The starting design is an antibody Fv modelled against a bacterial MbtH-like domain-containing protein. All structures and binding effects described here are computed estimates, and none has been tested experimentally.

Target: MASEDLQQDEVLFQVVVNHEEQYSIWPQHKLVPHGWSGVGTSGDKATCLEWIRKVWVDMRPLSVR

Starting design: VH: QVQLQQPGAELVKPGASVKLSCKASGYNFIKSPMHWVKQRPGRGLEWIGRIEPPLDDAKYNEKFKSKATLTVDKPSSTAYMQLSSLTSEDSAVYYCARTVPGRNTTLYYWGQGTTLTVSS VL: QAVVTQESALTTSPGETVTLTCRSSTGAITESNHANWVQEKPDHLFTGLIGGTSYRMPGVPARFSGSLIGDKAALTITGAQTEDEAIYFCALRYGLTLVFGGGTKLTVL

Predicted structure:
């Protein structure tokens, strides 16, 4: 999970996912880290975190489900 | 298979409103934003906006903010676009399209489009 | 308001390499614009080809590649085929918005 500290309205994030269907946020303008892919959702930090809260309901890695 | 099903045609009168549908199947509707695109002959494509189904949150092209309203019905996996105060300028083919996860994804899957005719 | 500009038409022959370009009115296109390429074939058949400048979508033939060249985004078709005759749109992301170019009609003769 990216840091929750000090958020500005103009800072945009994207939601990213790994192959285990685990989610995090990443700055929209930065290259997504190895092992992660953008899901196509962007917005301010709060919006991206709320998206994750509503979508990622089973937090176990995909491989153990 | 991913499918985005749209009605083929709608005929409406000027001044009316219309609600265009896009029924999604073959993927988890909640996990992908739905985009809407307008095409007029000779005028290319115009991005209207997109909606995030989990949030019921829409972002719009400024040109369309007073024209279009995007909504979803999660149980039926259906996205809607309402167009208000129709004029002949609204006659066009309207597509829904979705992204695929990846390196900041393209609009990969498209509906077949609904041809809207606004006739006086 | 950003304007995205593409060649209106290009003609090529089977087996030739052709490059389509996409220019932003706001300046040089960068990775932040996440250049996308979409193909329209007859009867409104749209398919995404390239996203994030150079990422080829699954199932898209290897002859299609995307890049940045100078200030522009580019779609290169290496060894064009007759079925590649289509209209090609680029789209650029600006913040949370998306702007399409006017489209390039590619003729393969």
């Amino acid at each position: 999970m990216a840091s929750e500290d000090l958020q500005q309205d103009e800072v945009l994030f994207q939601v990213v996912v790994n192959h285990e269907e685990q989610y995090s946020i990443w700055p929209q303008h930065k290259l997504v880290p190895h092992g992660w892919s953008g899901v196509g959702t962007s917005g301010d930090k709060a919006t991206c975190l709320e998206w994750i809260r509503k979508v990622w309901v089973d937090m176990r890695p995909l491989s153990v489900r | 298979q991913v499918q985005l099903q749209q009605p083929g045609a709608e005929l409406v009168k000027p001044g009316a409103s219309v609600k265009l549908s896009c029924k999604a199947s073959g993927y988890n509707f909640i996990k992908s934003p739905m985009h809407w695109v307008k095409q007029r002959p000779g005028r290319g494509l115009e991005w209207i906006g997109r909606i995030e189904p989990p949030l019921d949150d829409a972002k719009y092209n400024e040109k369309f903010k007073s024209k279009a309203t995007l909504t979803v019905d999660k149980p039926s996996s259906t996205a809607y676009m309402q167009l208000s105060s129709l004029t002949s300028e609204d006659s066009a083919v309207y597509y829904c399209a979705r992204t695929v996860p990846g390196r900041n994804t393209t609009l990969y899957y498209w509906g077949q489009g609904t041809t809207l005719t606004v006739s006086s | 308001q950003a304007v995205v500009t593409q060649e209106s038409a290009l003609t090529t022959s089977p087996g030739e390499t052709v490059t389509l370009t996409c220019r932003s009115s706001t300046g040089a296109i960068t990775e932040s614009n996440h250049a996308n390429w979409v193909q329209e074939k007859p009867d409104h058949l749209f398919t995404g080809l390239i996203g994030g400048t150079s990422y080829r979508m699954p199932g898209v033939p290897a002859r299609f590649s995307g890049s940045l060249i100078g200030d522009k985004a580019a779609l290169t078709i290496t060894g064009a085929q007759t079925e590649d005759e289509a209209i090609y749109f680029c789209a650029l992301r600006y913040g949370l918005t998306l702007v399409f170019g006017g489209g390039t009609k590619l003729t393969v003769l």

Numbering runs sequentially along each chain. Heavy-chain P54 and L55 lie against a target helix, around E50, W51 and V55. Heavy-chain K31 touches target V55 and forms a salt bridge with E21. Along a target loop, heavy-chain G102 hydrogen-bonds to G38, backbone to backbone, and heavy-chain R50 to the backbone of S42. Heavy-chain E52 hydrogen-bonds to target T41 and W51. Light-chain L96 rests against target L12, S42 and G43, while the backbone of light-chain G95 bonds to Q28.

Each design modifies the baseline, meaning the best design so far.

## Design 1

Q: What does heavy-chain N104R do in CDR-H3?

A: The design is predicted to bind far worse. N104 has no lasting target contact, yet arginine here leaves the complex without a reliable pose. No lost bond explains this, though a positive charge beside heavy-chain R103 may be unfavorable.

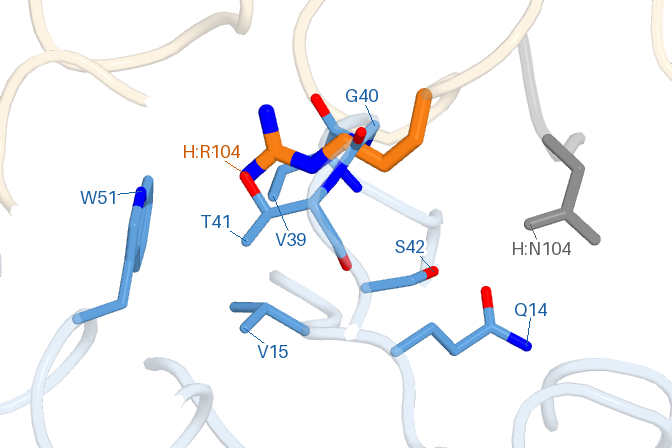
Heavy-chain N104R overlaid on the earlier pose near target Q14, V39 and T41, with the old side chain gray, the new one orange and target residues blue. These views use one predicted model apiece and draw its polar contacts as dashes; the text follows the consensus of the predictions, so the two can differ.

## Design 2

Q: How does heavy-chain P33K + light-chain L96F fare?

A: Predicted affinity falls sharply, and the binding position becomes uncertain. In the baseline, P33 in CDR-H1 grazes target V39, G40 and T41, and L96 in CDR-L3 sits against L12, S42 and G43. Both replacements are larger and could crowd the loop, but their effects cannot be separated.

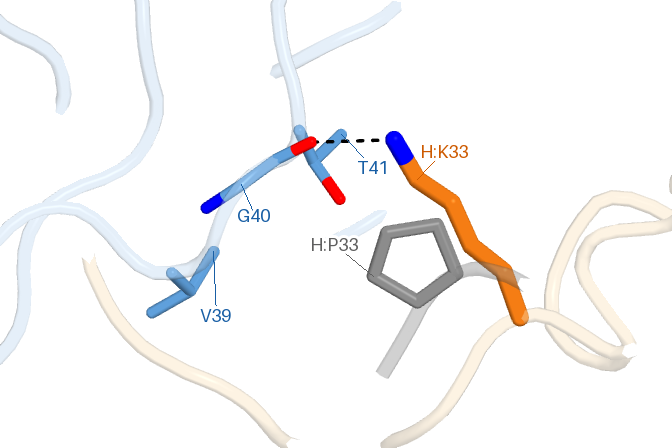
Heavy-chain P33K beside target V39, G40 and T41.

## Design 3

Q: What follows from heavy-chain L55K + light-chain G95N?

A: The modelled interface deteriorates badly, with no dependable pose. Lysine replaces a CDR-H2 leucine that covers target E50 and W51. Asparagine may constrain the CDR-L3 backbone where glycine bonds to target Q28. Either could be responsible.

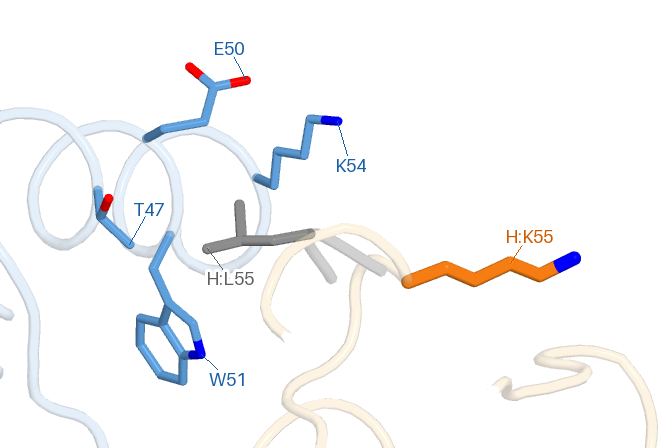
Heavy-chain L55K overlaid on the earlier pose, with target T47, E50, W51 and K54.

## Design 4

Q: Does light-chain A35L, in CDR-L1, change anything?

A: Predicted affinity stays about level, so the baseline stands. Neither alanine nor leucine keeps contact with the target. Neighboring light-chain H34 gains a hydrogen bond to the backbone of target Q28, without evident benefit.

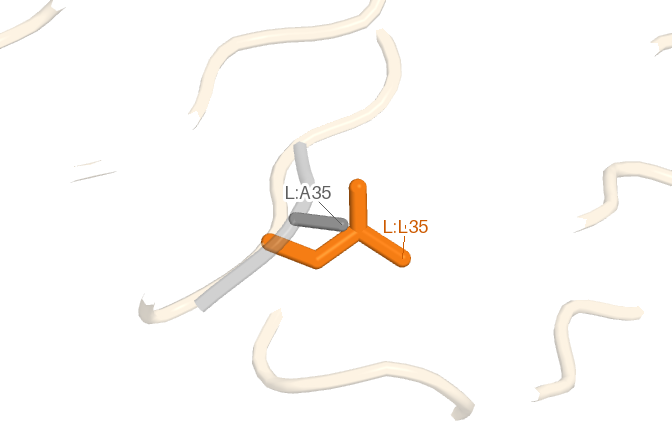
Light-chain A35L, with no target residue near enough to be drawn.

## Design 5

Q: What happens with heavy-chain P33D alone?

A: This is expected to be a much weaker binder, and it has no well-defined pose. Proline only brushes target V39, G40 and T41, so its value may lie in shaping CDR-H1 and keeping charge away from that surface. Aspartate does neither.

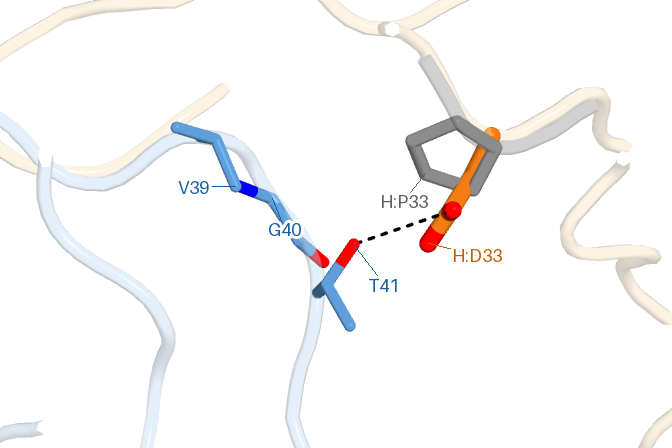
Heavy-chain P33D next to target V39, G40 and T41.

## Design 6

Q: How does heavy-chain L55Q + N104K compare with the baseline?

A: It is predicted to bind far worse, and its placement is unresolved. Glutamine puts a polar group where leucine meets target E50 and W51, while lysine adds charge at a position without steady contact. The result resembles N104R, so it cannot show that L55Q is harmful by itself.

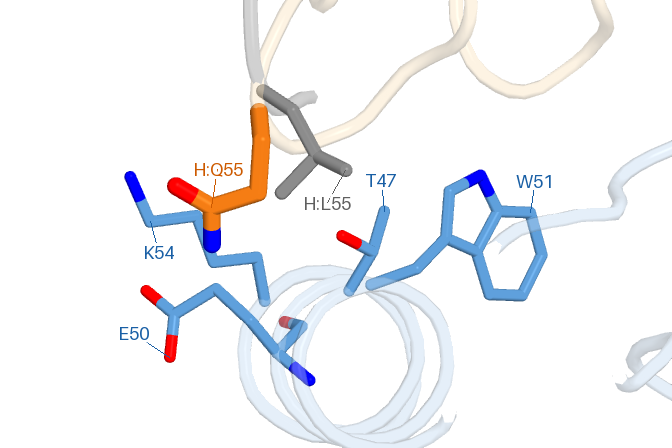
Heavy-chain L55Q overlaid on the earlier pose near target T47, E50, W51 and K54.

## Design 7

Q: What comes of heavy-chain N104Y + L107E, both in CDR-H3?

A: Predicted affinity rises, and both substitutions enter the baseline. Y104 reaches target L31, plausibly because a neutral aromatic ring suits leucine's nonpolar surface. E107, like the leucine before it, stays clear of the target. Heavy-chain K31 gains a hydrogen bond to target Y23, while heavy-chain E52 loses its bond to W51. The tyrosine contact is a possible explanation, but its contribution is not isolated.

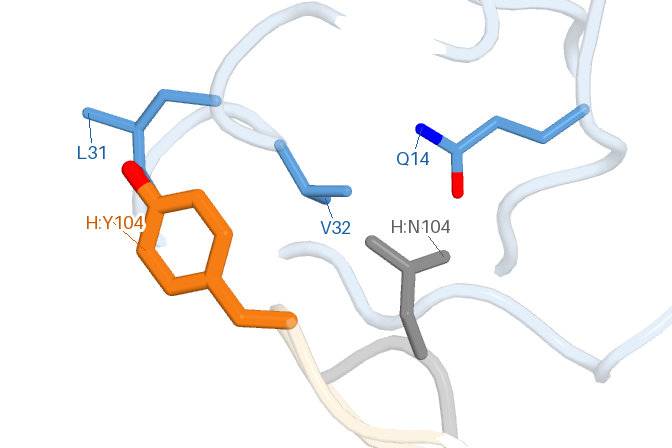
Heavy-chain N104Y with target Q14, L31 and V32.

## Design 8

Q: What is the effect of heavy-chain P101I + Y104R?

A: The design is expected to be a far weaker binder, with no trustworthy pose. Isoleucine replaces a CDR-H3 proline that skims target G38 and V39, and arginine replaces the ring against L31. The result again suggests that position 104 disfavors positive charge, although P101I may contribute.

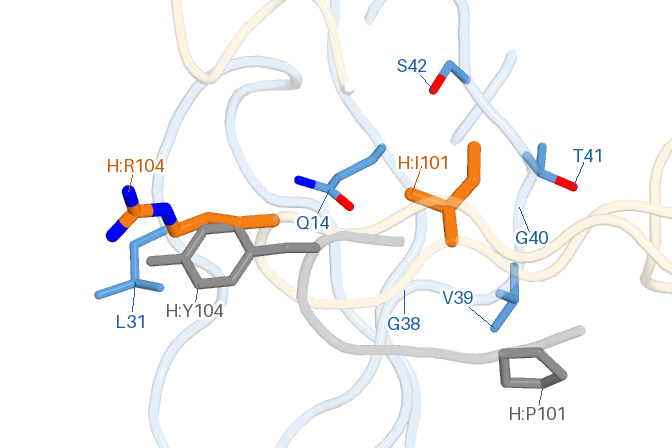
Heavy-chain P101I + Y104R overlaid on the earlier pose, with target L31 and G38 through S42.

## Design 9

Q: Where does heavy-chain N28T + D57T lead?

A: The modelled interface improves, and this becomes the baseline. Neither position, in CDR-H1 and CDR-H2 respectively, holds a target contact before or after. Heavy-chain E52 recovers its hydrogen bond to target W51, and heavy-chain K31 loses its bond to Y23. That exchange does not clearly explain the gain, which may be indirect.

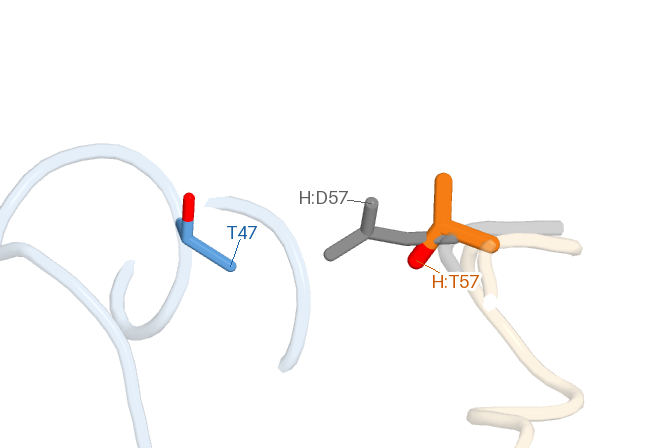
Heavy-chain D57T near target T47.

## Design 10

Q: What does heavy-chain T99P do near the start of CDR-H3?

A: This design is predicted to bind better, and the proline is carried forward. Both threonine and proline sit against target G40, so the contacts offer no explanation. Proline restricts backbone motion and may hold the loop in a suitable shape.

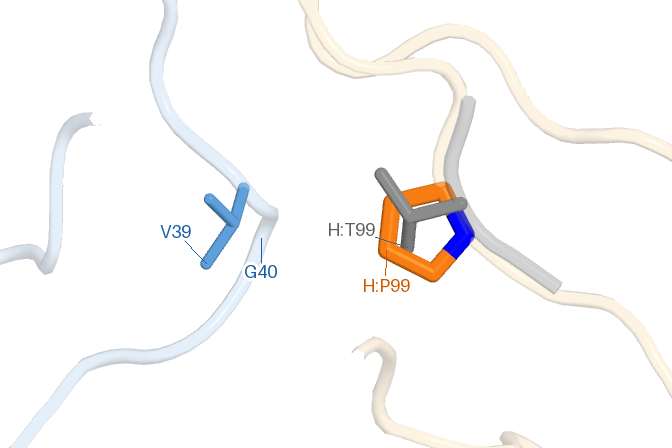
Heavy-chain T99P beside target V39 and G40.

## Design 11

Q: How does CDR-H1 respond to heavy-chain I30Y + P33F?

A: Predicted affinity drops steeply. I30 fits against target V55, which tyrosine only grazes, and position 33 shifts from target G40 to T41. Heavy-chain E52 loses its packing with target T41, light-chain R93 with Q28, and light-chain L96 with G43. Heavy-chain K31 regains its bond to target Y23, but the scattered losses suggest that the added bulk disturbs the fit.

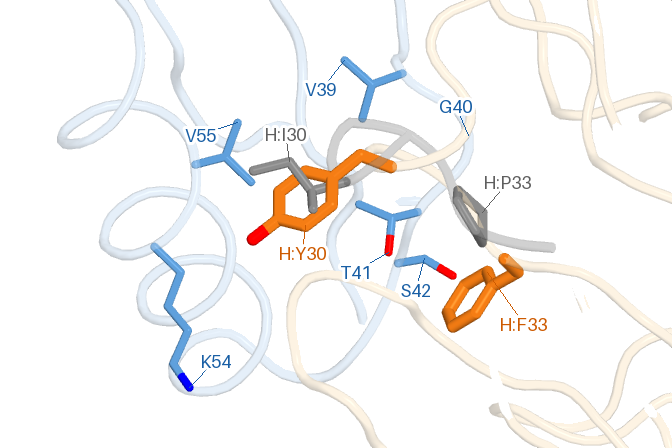
Heavy-chain I30Y + P33F with target G40, T41, K54 and V55.

## Design 12

Q: What about heavy-chain P54Y, in CDR-H2?

A: The modelled interface deteriorates greatly. Tyrosine keeps target V55, touches K54 and hydrogen-bonds to its backbone, but gives up proline's contact with W51. Heavy-chain I30 leaves target V55, the salt bridge from heavy-chain K31 to E21 breaks, and light-chain R93 leaves Q28. Compact proline appears to seat the binder better against the helix.

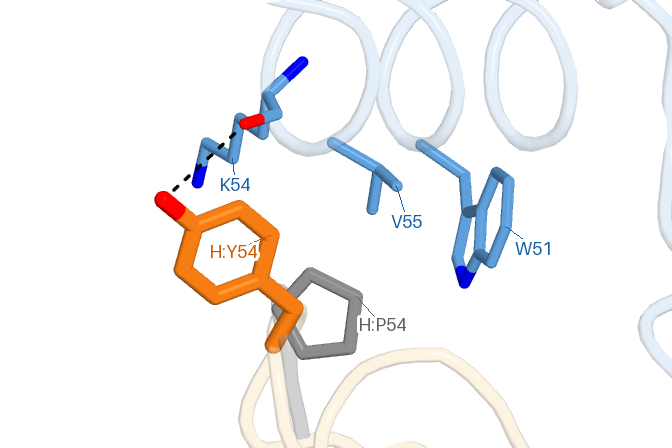
Heavy-chain P54Y with target W51, K54 and V55.

## Design 13

Q: What results from heavy-chain E52F, also in CDR-H2?

A: It is expected to bind about as well as the baseline, which is retained. Glutamate's hydrogen bonds to target T41 and W51 give way to phenylalanine's contacts with T41, T47 and W51. Nonpolar packing seems to compensate for the lost bonds.

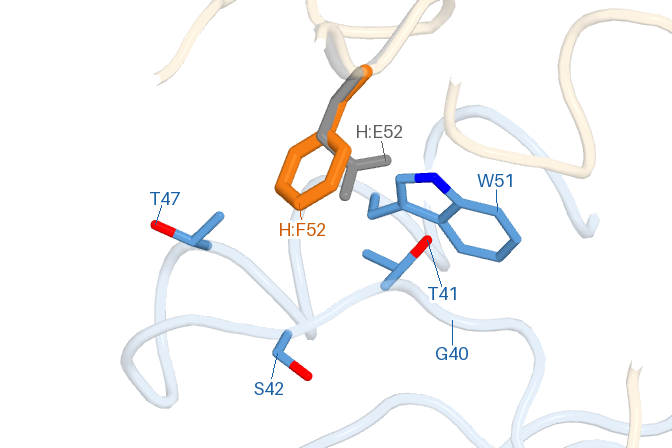
Heavy-chain E52F among target T41, T47 and W51.

## Design 14

Q: How does heavy-chain G102E + R103K perform in CDR-H3?

A: The design is predicted to bind worse. E102 preserves the backbone bond to target G38. R103 bonds to the backbone of target V32 and lies against V32 and H34. Lysine keeps those V32 contacts, trades H34 for L31, and adds backbone bonds to P33 and W36. The contacts do not readily explain the decline, though losing glycine's flexibility or the H34 contact could matter.

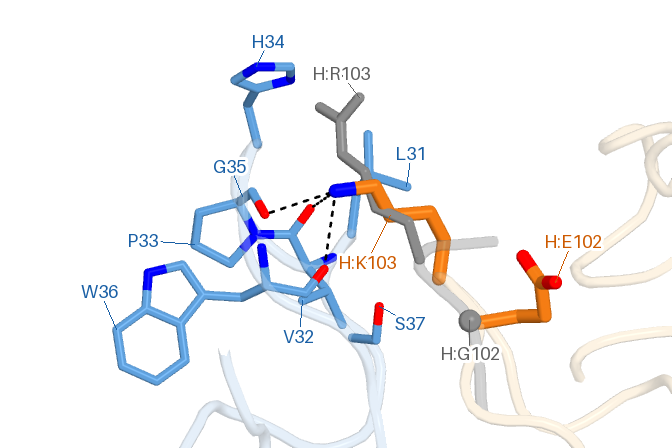
Heavy-chain G102E + R103K along target L31 through S37.

## Design 15

Q: What does heavy-chain P99I + P101Y bring?

A: Predicted affinity falls a long way. I99 only skims target V39 and G40, while position 101 moves from light contact with S37 and G38 to lie against G40. Heavy-chain G102 loses its backbone bond to target G38, and heavy-chain I30 loses V55. Replacing both prolines probably reshapes CDR-H3.

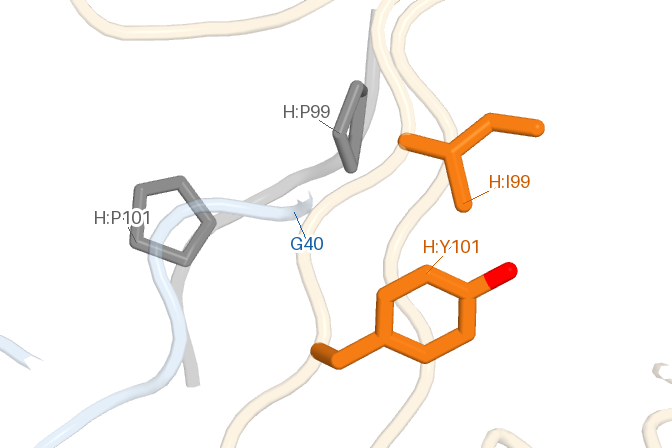
Heavy-chain P99I + P101Y near target G40, with the old binder overlaid on the new pose.

## The final design

The best overall is design 10, carrying heavy-chain N28T + D57T + T99P + N104Y + L107E and an unchanged light chain. It has a confidently modelled interface and is predicted to bind far better than the start.

Final design: VH: QVQLQQPGAELVKPGASVKLSCKASGYTFIKSPMHWVKQRPGRGLEWIGRIEPPLDTAKYNEKFKSKATLTVDKPSSTAYMQLSSLTSEDSAVYYCARPVPGRYTTEYYWGQGTTLTVSS VL: QAVVTQESALTTSPGETVTLTCRSSTGAITESNHANWVQEKPDHLFTGLIGGTSYRMPGVPARFSGSLIGDKAALTITGAQTEDEAIYFCALRYGLTLVFGGGTKLTVL

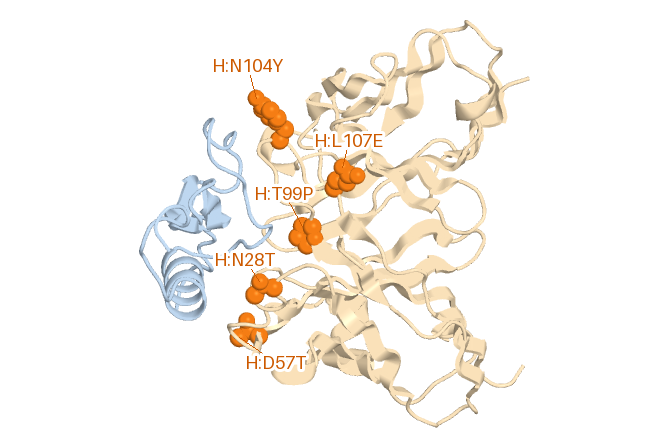
The final complex, with the target pale blue, the binder pale orange and side chains that differ from the start as orange spheres.

## What the predictions favor

Against the target's G38 to G43 loop, the predictions favor compact, rigid residues: heavy-chain P33 and P99 at G40, with P101 nearby and G102 bonding to G38. The best design also keeps light-chain L96 at the loop's end, and light-chain R93 and G95 at target Q28.

On the target helix, they favor modest nonpolar side chains, heavy-chain I30, P54 and L55, around W51 and V55, alongside the salt bridge from heavy-chain K31 to E21. Heavy-chain position 52 accepts either glutamate or phenylalanine. At target L31 to H34, the favored arrangement is heavy-chain R103 followed by a neutral aromatic, Y104.

The predictions argue against positive charge at heavy-chain 104, charge or bulk at 33, and tyrosine at 54, although some of this evidence comes from paired substitutions. Throughout, an extra hydrogen bond appears to count for less than preserving the overall fit.